# Reshaping a nanobody against a HicB-like antitoxin

The target is a bacterial HicB-like antitoxin domain-containing protein, and the binder is a nanobody.

Target sequence: MKRFKQNIYQYTAIFELNEDGGYTVTIPALPGLVTEGKNLLEARKMAIDAISCYIEGLKKIKQEIPKETEVAQMRLTVKV

Starting nanobody: EVQLVESGGGLVQAGGSLRLSCVASGIFPRLIFVAWYRQPPGNERDWVATIYKDKTKYADSVKGRFTVSRDNAKNTLYLQMNSLEPEDTATYYCWDFGRSIWGQGTLVTVSS

Co-folded model of the target and the binder:
């Protein structure tokens, strides 16, 4: 029973092009998580690994694992 | 590039105290979810203490003797070590769960 049950976590990741032509990744629901990769594929892999490590760290200190609530993104234009 | 640099290690007599620092630098150096680990000679790295947001946790072997704290303005993690014992001899490392990086370590030697 437990062997077929997995904890599945889903988080929104923000990928931003960095000065080296790669991507920097942040996860809003996981404060302080920042990783990067040389391209989108590598950055995604690095982010997945970072999320896993972050969650294992929270489990070690018996902290509740953050659940992402509803997320929305919007580009805003401002005149100044 | 993000870096963690530990300092404050050295030789100290049993019963003494040391304060270790771990300074984060580079882009977005904030320390939100961070920990101290130590590696005794010839052994694996052992967990010592963690800060996550406003919460702290300690390994049983250091409770009451060690205090972890953070200075947000300086992006610095501290480990105050009191009542040191020879068994505390190790290389002490900081770990940033957010960036998945280690510092280079600082050696603490406690003589009897």
């Amino acid at each position: 029973m437990k062997r077929f049950k997995q904890n599945i976590y889903q988080y929104t990741a923000i990928f931003e092009l960095n000065e080296d032509g790669g991507y920097t990744v942040t996860i809003p629901a996981l404060p302080g998580l920042v990783t990067e990769g040389k391209n989108l594929l590598e950055a995604r892999k690095m982010a997945i690994d970072a999320i896993s490590c972050y969650i294992e760290g929270l489990k070690k200190i018996k902290q509740e694992i953050p659940k992402e609530t509803e997320v929305a993104q919007m580009r805003l234009t401002v005149k100044v | 590039e993000v870096q963690l640099v530990e300092s404050g290690g050295g030789l100290v007599q049993a019963g003494g105290s040391l304060r270790l620092s771990c300074v984060a630098s580079g882009i977005f150096p904030r320390l939100i979810f961070v920990a101290w680990y130590r590696q005794p000679p010839g052994n694996e790295r052992d967990w010592v203490a963690t800060i996550y947001k406003d919460k702290t946790k300690y390994a049983d072997s250091v409770k009451g003797r060690f205090t972890v704290s953070r200075d947000n303005a300086k992006n610095t993690l501290y480990l105050q070590m009191n009542s040191l014992e020879p068994e505390d001899t190790a290389t002490y490392y900081c770990w940033d769960f957010g960036r998945s990086i280690w510092g280079q370590g600082t050696l603490v030697t406690v003589s009897s």

Numbering is sequential along each chain, with no antibody scheme. Nothing here is measured in a lab: structures and effects alike are computed.

The nanobody starts out lying against a target helix and its neighboring loops. In CDR1, F33 rests on the helix at target Y54, G57 and L58, while F28 and I32 meet a loop. CDR2 gathers around target I61 and Q63, and framework W47 touches target K60. In CDR3, W95 and F97 lean on the helix, and G98 makes a backbone-to-backbone hydrogen bond with target V34.

Each trial makes replacements in the best nanobody so far, called the template, and is compared with it.

## Trial 1: I32Y/F33I

I32 touches target P31 and G32, and F33 covers target Y54, G57 and L58. The predicted effect of I32Y/F33I is much weaker binding. No reliable pose emerges, so the cause is unclear, though tyrosine could crowd the loop or isoleucine fit the helix poorly.

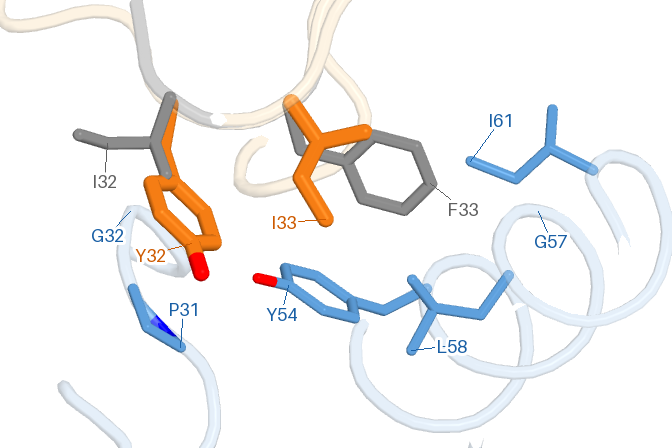
I32Y/F33I laid onto the earlier pose near target P31, G32 and Y54, with old side chains gray, new ones orange and target residues blue. Throughout, dashed lines are the polar contacts of just the one model drawn; the text counts only contacts that most of the models share.

## Trial 2: F33L/K53R/S100R

F33 sits on the helix, K53 grazes target P31, and S100 only brushes target A50. The variant is predicted to be affinity-enhancing and becomes the template.

L33 and R53 keep their predecessors' contacts. R100 lies along target D49, A50 and C53 and hydrogen-bonds to target T35 and the M46 backbone. Binder K57 also gains a hydrogen bond to the target K60 backbone. Arginine's reach and polar tip plausibly help, though no replacement is isolated.

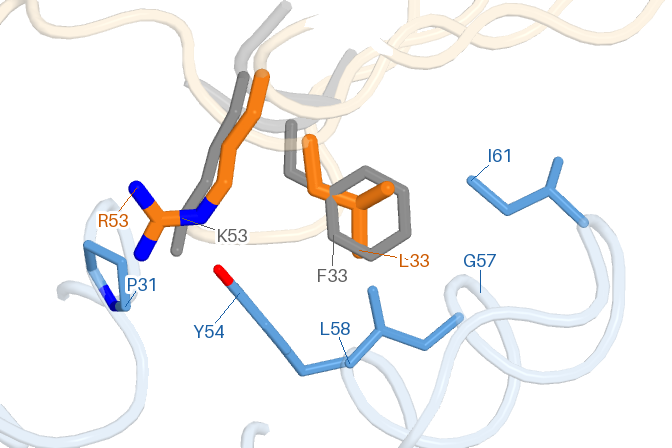
F33L and K53R beside target P31, Y54, G57 and L58.

## Trial 3: L33G/G98V

L33 covers target Y54, G57 and L58, and G98 pairs with the target V34 backbone. The forecast for L33G/G98V: strongly affinity-reducing. The complex has no dependable pose. Glycine strips away a hydrophobic side chain, and valine may hinder the close approach of two backbones.

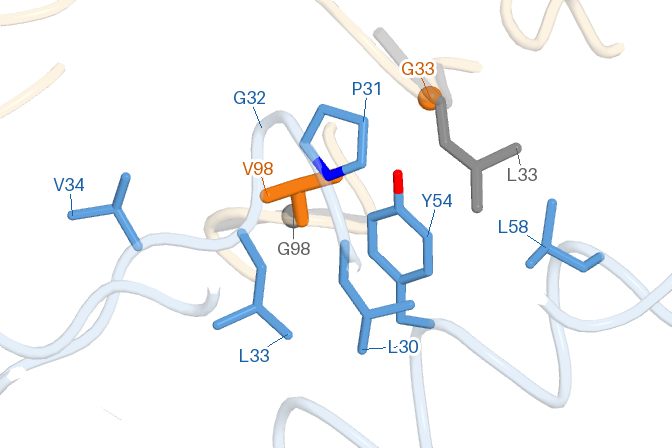
L33G/G98V laid onto the earlier pose near target V34, Y54 and L58.

## Trial 4: K55Y/R99H

K55 rests against target Q63, and R99 against target V34. Binding is expected to get weaker with K55Y/R99H. The nanobody docks differently, with Y55 on target V34 and H99 lacking a steady partner, so neither change can be read as a local effect.

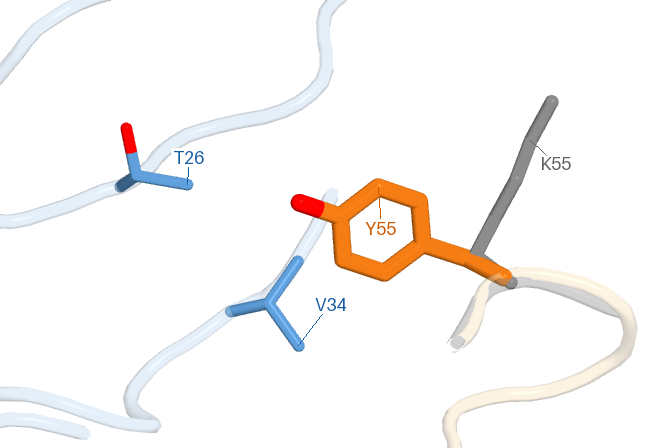
K55Y near target T26 and V34, with the old binder laid onto the new pose.

## Trial 5: R53K/R100L

R53 skims target P31, while R100 bridges target T35 and the helix. This variant is modelled as affinity-lowering. K53 still skims the proline, and L100 still covers target D49, A50 and C53, but both hydrogen bonds vanish. Binder W95 and F97 gain contact with target C53, yet packing apparently cannot replace the polar tip.

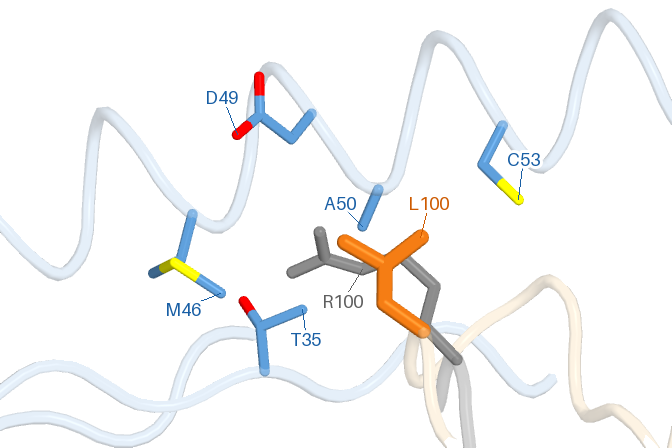
R100L among target T35, M46, D49, A50 and C53.

## Trial 6: T50S/K57E

T50 and K57 both touch target I61. K57 also bonds to the target K60 backbone and sits near the like charge of target K62. The prediction for T50S/K57E: affinity-enhancing, and both replacements enter the template.

Both positions still touch target I61, and E57 trades the backbone bond for a salt bridge with target K62. Relieving repulsion is a plausible reason, though S50 may contribute.

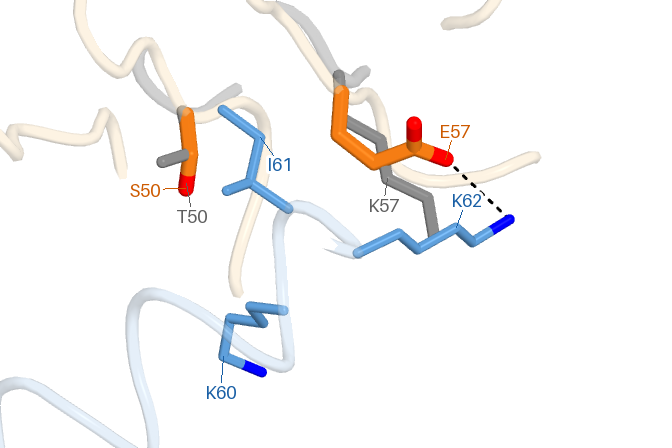
T50S/K57E beside target K60, I61 and K62.

## Trial 7: Y52L/R99L

Y52 spans target L58, I61 and Q63, while R99 grazes target G32 and V34. The computed effect of Y52L/R99L is weaker binding. L99 settles on target V34, but L52 no longer reaches target L58, suggesting that leucine is too short for this spot.

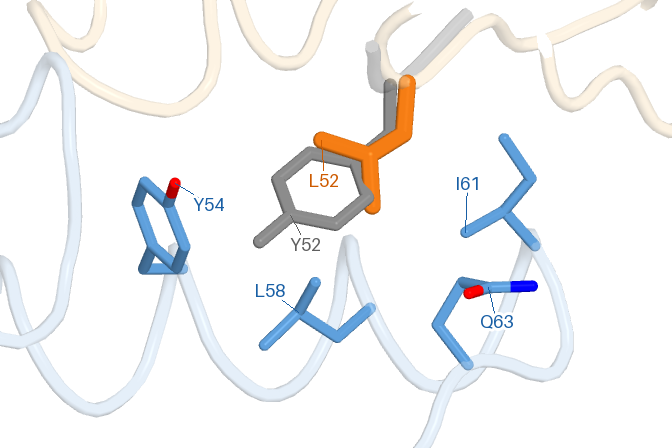
Y52L beside target Y54, L58, I61 and Q63.

## Trial 8: L33Y/R100K

L33 lies on the helix, and R100 bonds to target T35 and M46. The variant is predicted to lower affinity sharply, and no trustworthy pose remains. Tyrosine might bury an unpaired hydroxyl, and lysine offers fewer hydrogen-bonding options than arginine.

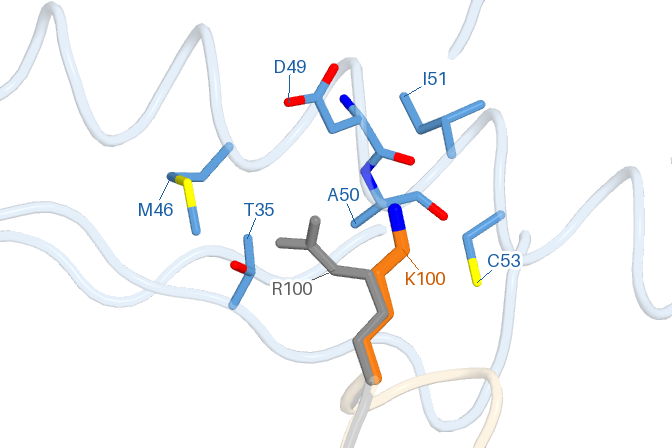
R100K laid onto the earlier pose near target T35, M46 and D49.

## Trial 9: F97Y/G98R

F97 presses on target C53 and G57, and G98 bonds to target V34. The forecast for F97Y/G98R: strongly affinity-reducing. With no settled pose to inspect, one guess is that this snug region has little room for a hydroxyl or a long side chain.

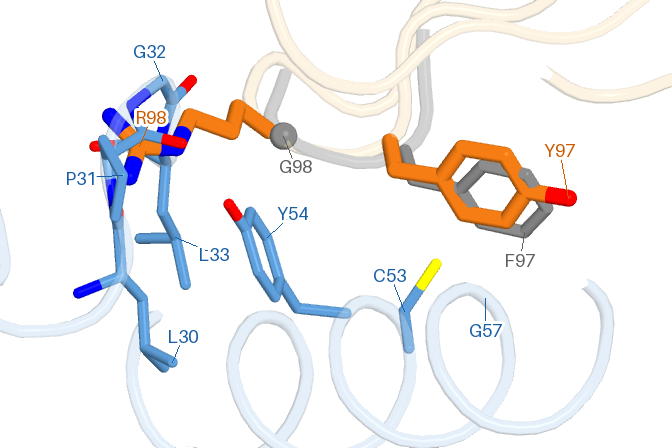
F97Y/G98R laid onto the earlier pose near target G32, C53 and G57.

## Trial 10: L33F/S50T/R100I

L33 and S50 touch the helix, and R100 links it to target T35. Predicted binding gets much weaker with L33F/S50T/R100I.

F33 and T50, both starting residues, keep those contacts, and F33 adds target I61. I100 touches only target A50 and C53, without hydrogen bonds, and binder E57 loses its salt bridge. The missing polar contacts may explain the drop.

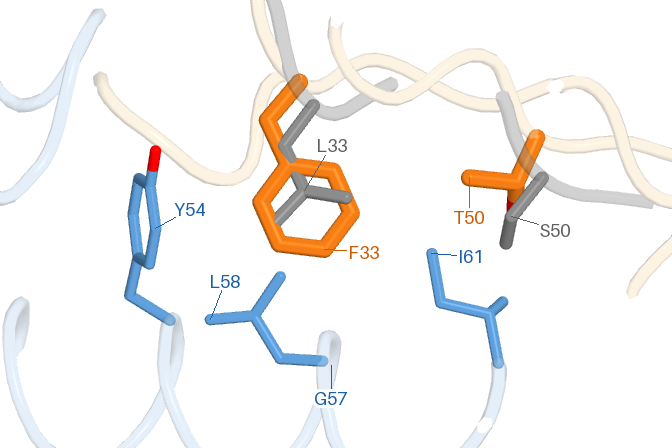
L33F/S50T beside target Y54, G57, L58 and I61.

## Trial 11: I51L/Y52V/R53V

I51 and R53 graze target I61 and P31 respectively, while Y52 covers target L58, I61 and Q63. This variant is modelled as strongly affinity-lowering, with no reliable pose. Losing the aromatic ring is one suspect, but three adjacent replacements could also reshape CDR2.

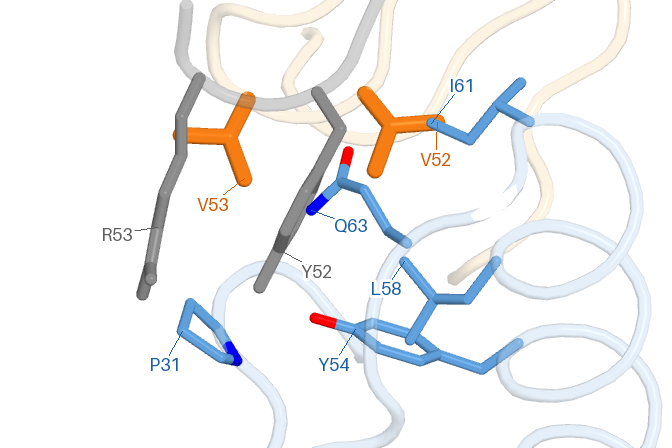
Y52V and R53V near target P31, L58, I61 and Q63.

## Trial 12: I32V/E57G

I32 touches target P31 and G32. E57 touches target I61 and forms the salt bridge with target K62. The prediction for I32V/E57G: affinity-enhancing, making this the new template.

V32 keeps both loop contacts, while G57 only brushes target I61. Binder W47 picks up that isoleucine as Y52 lets go. These contacts don't explain the gain, but the salt bridge appears dispensable. Avoiding a positive charge at 57 may matter more.

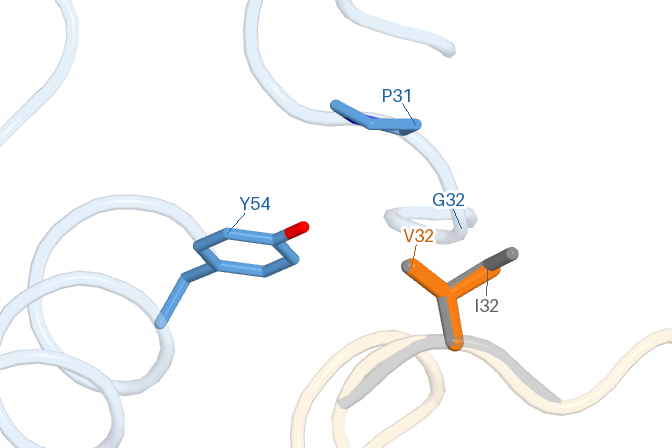
I32V beside target P31, G32 and Y54.

## Trial 13: F97P/R99N

F97 sits on target C53 and G57, and R99 skims target G32 and V34. The expected effect of F97P/R99N is much weaker binding.

P97 touches target C53 and Y54, and N99 bonds to the target G32 backbone. However, binder R100 loses both hydrogen bonds and its contact with target C53. Proline may bend CDR3 enough to displace it.

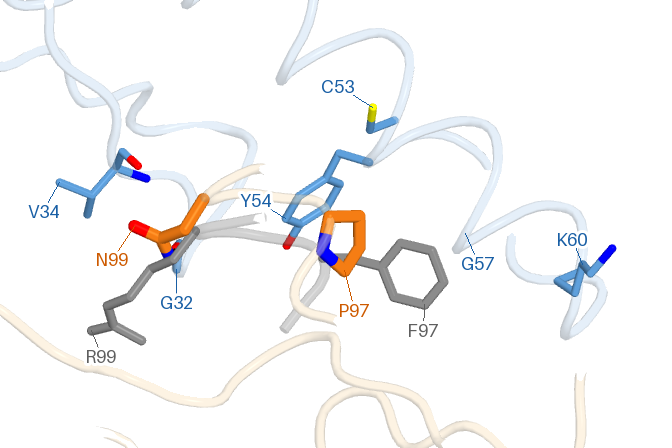
F97P/R99N near target G32, V34, C53 and Y54.

## Trial 14: Y52F/R100S

Y52 touches target L58 and Q63, and R100 reaches target T35 and the helix. The variant is predicted to be strongly affinity-lowering. F52 keeps only target L58, and S100 just brushes target A50. Serine seems too short to fill the site, and the missing tyrosine hydroxyl may add to the cost.

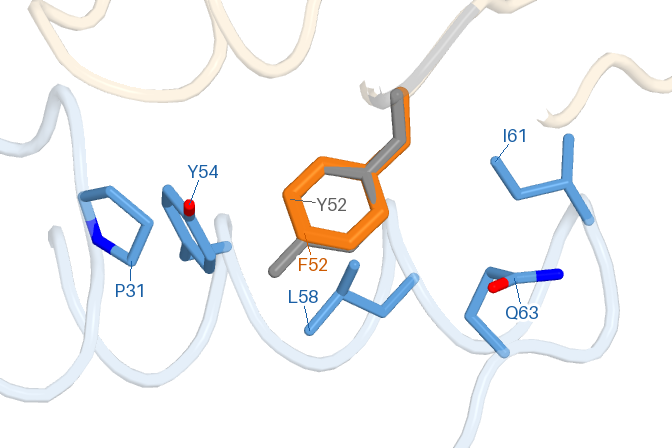
Y52F beside target L58, I61 and Q63.

## Trial 15: R53Y/R100D

R53 grazes target P31, and R100 lies along target D49, A50 and C53. The forecast for R53Y/R100D: strongly affinity-reducing. Y53 remains peripheral, while D100 has no steady contact. A short acidic side chain probably suits a site beside target D49 poorly.

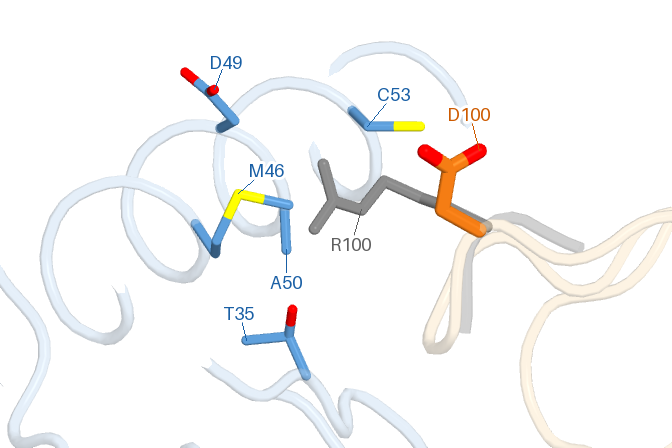
R100D near target T35, M46, D49, A50 and C53.

## Trial 16: L33I/F97Q

L33 and F97 together cover target C53, Y54, G57 and L58. Modelled binding gets much weaker with L33I/F97Q. Both positions leave the helix: I33 grazes target V34 and T35, and Q97 bonds to the target V34 backbone. That bond seems a poor substitute for hydrophobic packing.

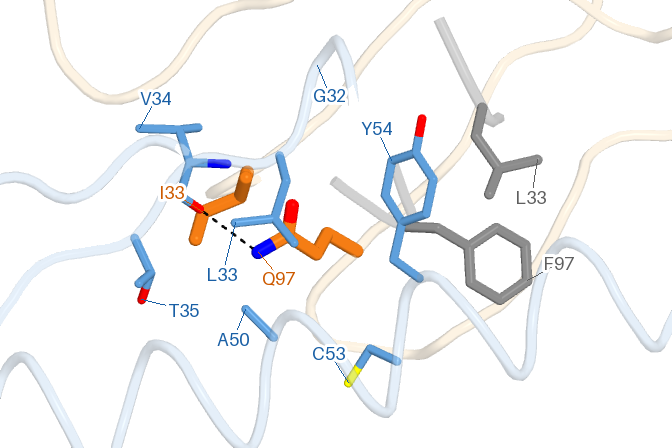
L33I/F97Q near target V34, T35, C53 and Y54.

## Trial 17: S50P/Y52L/R100K

S50 brushes target I61, Y52 touches target L58 and Q63, and R100 bonds to target T35 and M46. This variant is computed to lower affinity sharply.

P50 meets target K60 and I61, and L52 touches only the latter. K100 forms a salt bridge with target D49 but makes neither of arginine's hydrogen bonds. Charge alone may not suffice, though the CDR2 replacements cloud the comparison.

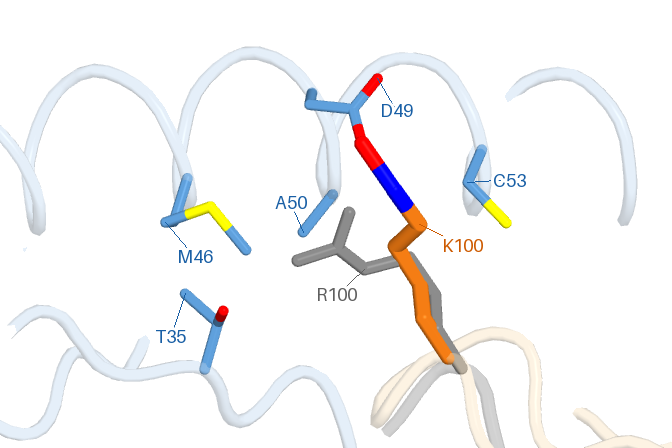
R100K among target T35, M46, D49, A50 and C53.

## Trial 18: V32Q/L33I

V32 touches target P31 and G32, and L33 covers target Y54, G57 and L58. The prediction for V32Q/L33I: strongly affinity-reducing. Both new residues keep those partners, and binder W47 loses target I61. The contacts hardly explain so large a drop, although every variant with I33 has fared poorly, hinting that its branching fits badly.

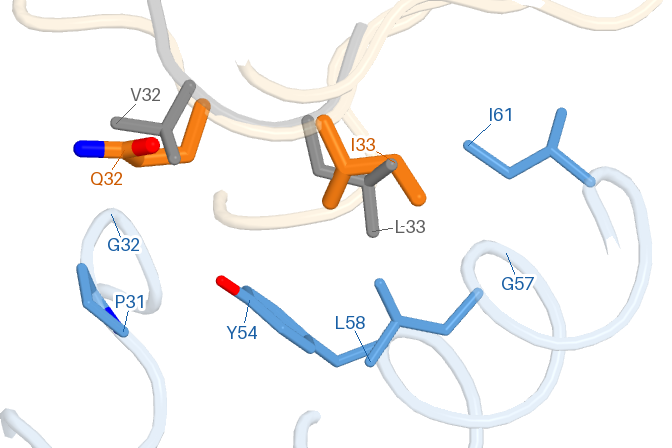
V32Q/L33I beside target P31, G32, Y54, G57 and L58.

## Trial 19: W95T/R100I

W95 skims target C53, and R100 connects target T35 to the helix. The predicted effect of W95T/R100I is much weaker binding. T95 has no steady partner, and I100 touches only target D49 and A50. Losing arginine's hydrogen bonds again looks costly, and removing tryptophan may also unsettle CDR3.

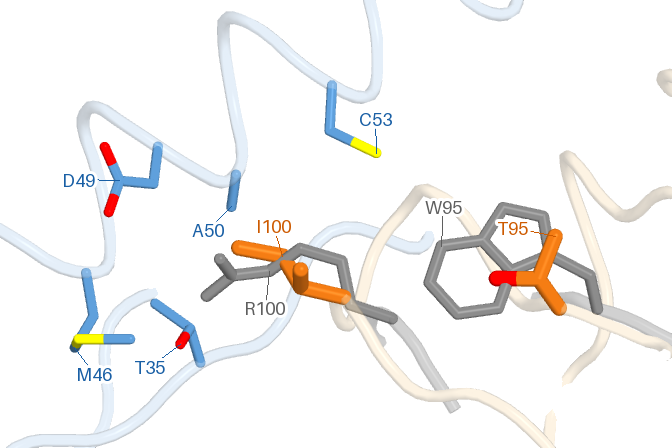
W95T/R100I near target T35, M46, D49, A50 and C53.

## What this target wants

The best design comes from trial 12 and carries I32V/F33L/T50S/K53R/K57G/S100R. It has a confidently modelled interface and is predicted to bind far better than the start.

Final nanobody: EVQLVESGGGLVQAGGSLRLSCVASGIFPRLVLVAWYRQPPGNERDWVASIYRDKTGYADSVKGRFTVSRDNAKNTLYLQMNSLEPEDTATYYCWDFGRRIWGQGTLVTVSS

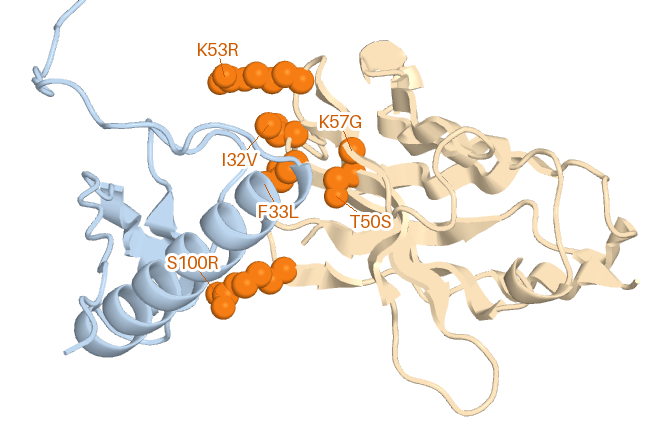
The final complex, with the target pale blue, the binder pale orange and side chains that differ from the start as orange spheres.

Replacements always came in groups, so these preferences are inferences. The predictions most consistently favor arginine at binder position 100, long enough to lie along target D49, A50 and C53 while hydrogen-bonding to target T35 and the M46 backbone. Every variant that gave it up fared worse, even with lysine.

They also favor hydrophobic cover for the target helix from binder L33 and F97, a compact nonpolar residue at 32 against target P31 and G32, and glycine at 98 for backbone pairing with target V34. At the helix's far end, they favor keeping binder Y52 on target L58 and Q63, with W47 on target K60 and I61 and K55 on target Q63.

The predictions argue against isoleucine, glycine or tyrosine at binder 33, smaller residues at 52, proline or polar residues at 97, side chains at 98, and probably a positive charge at 57 beside target K62.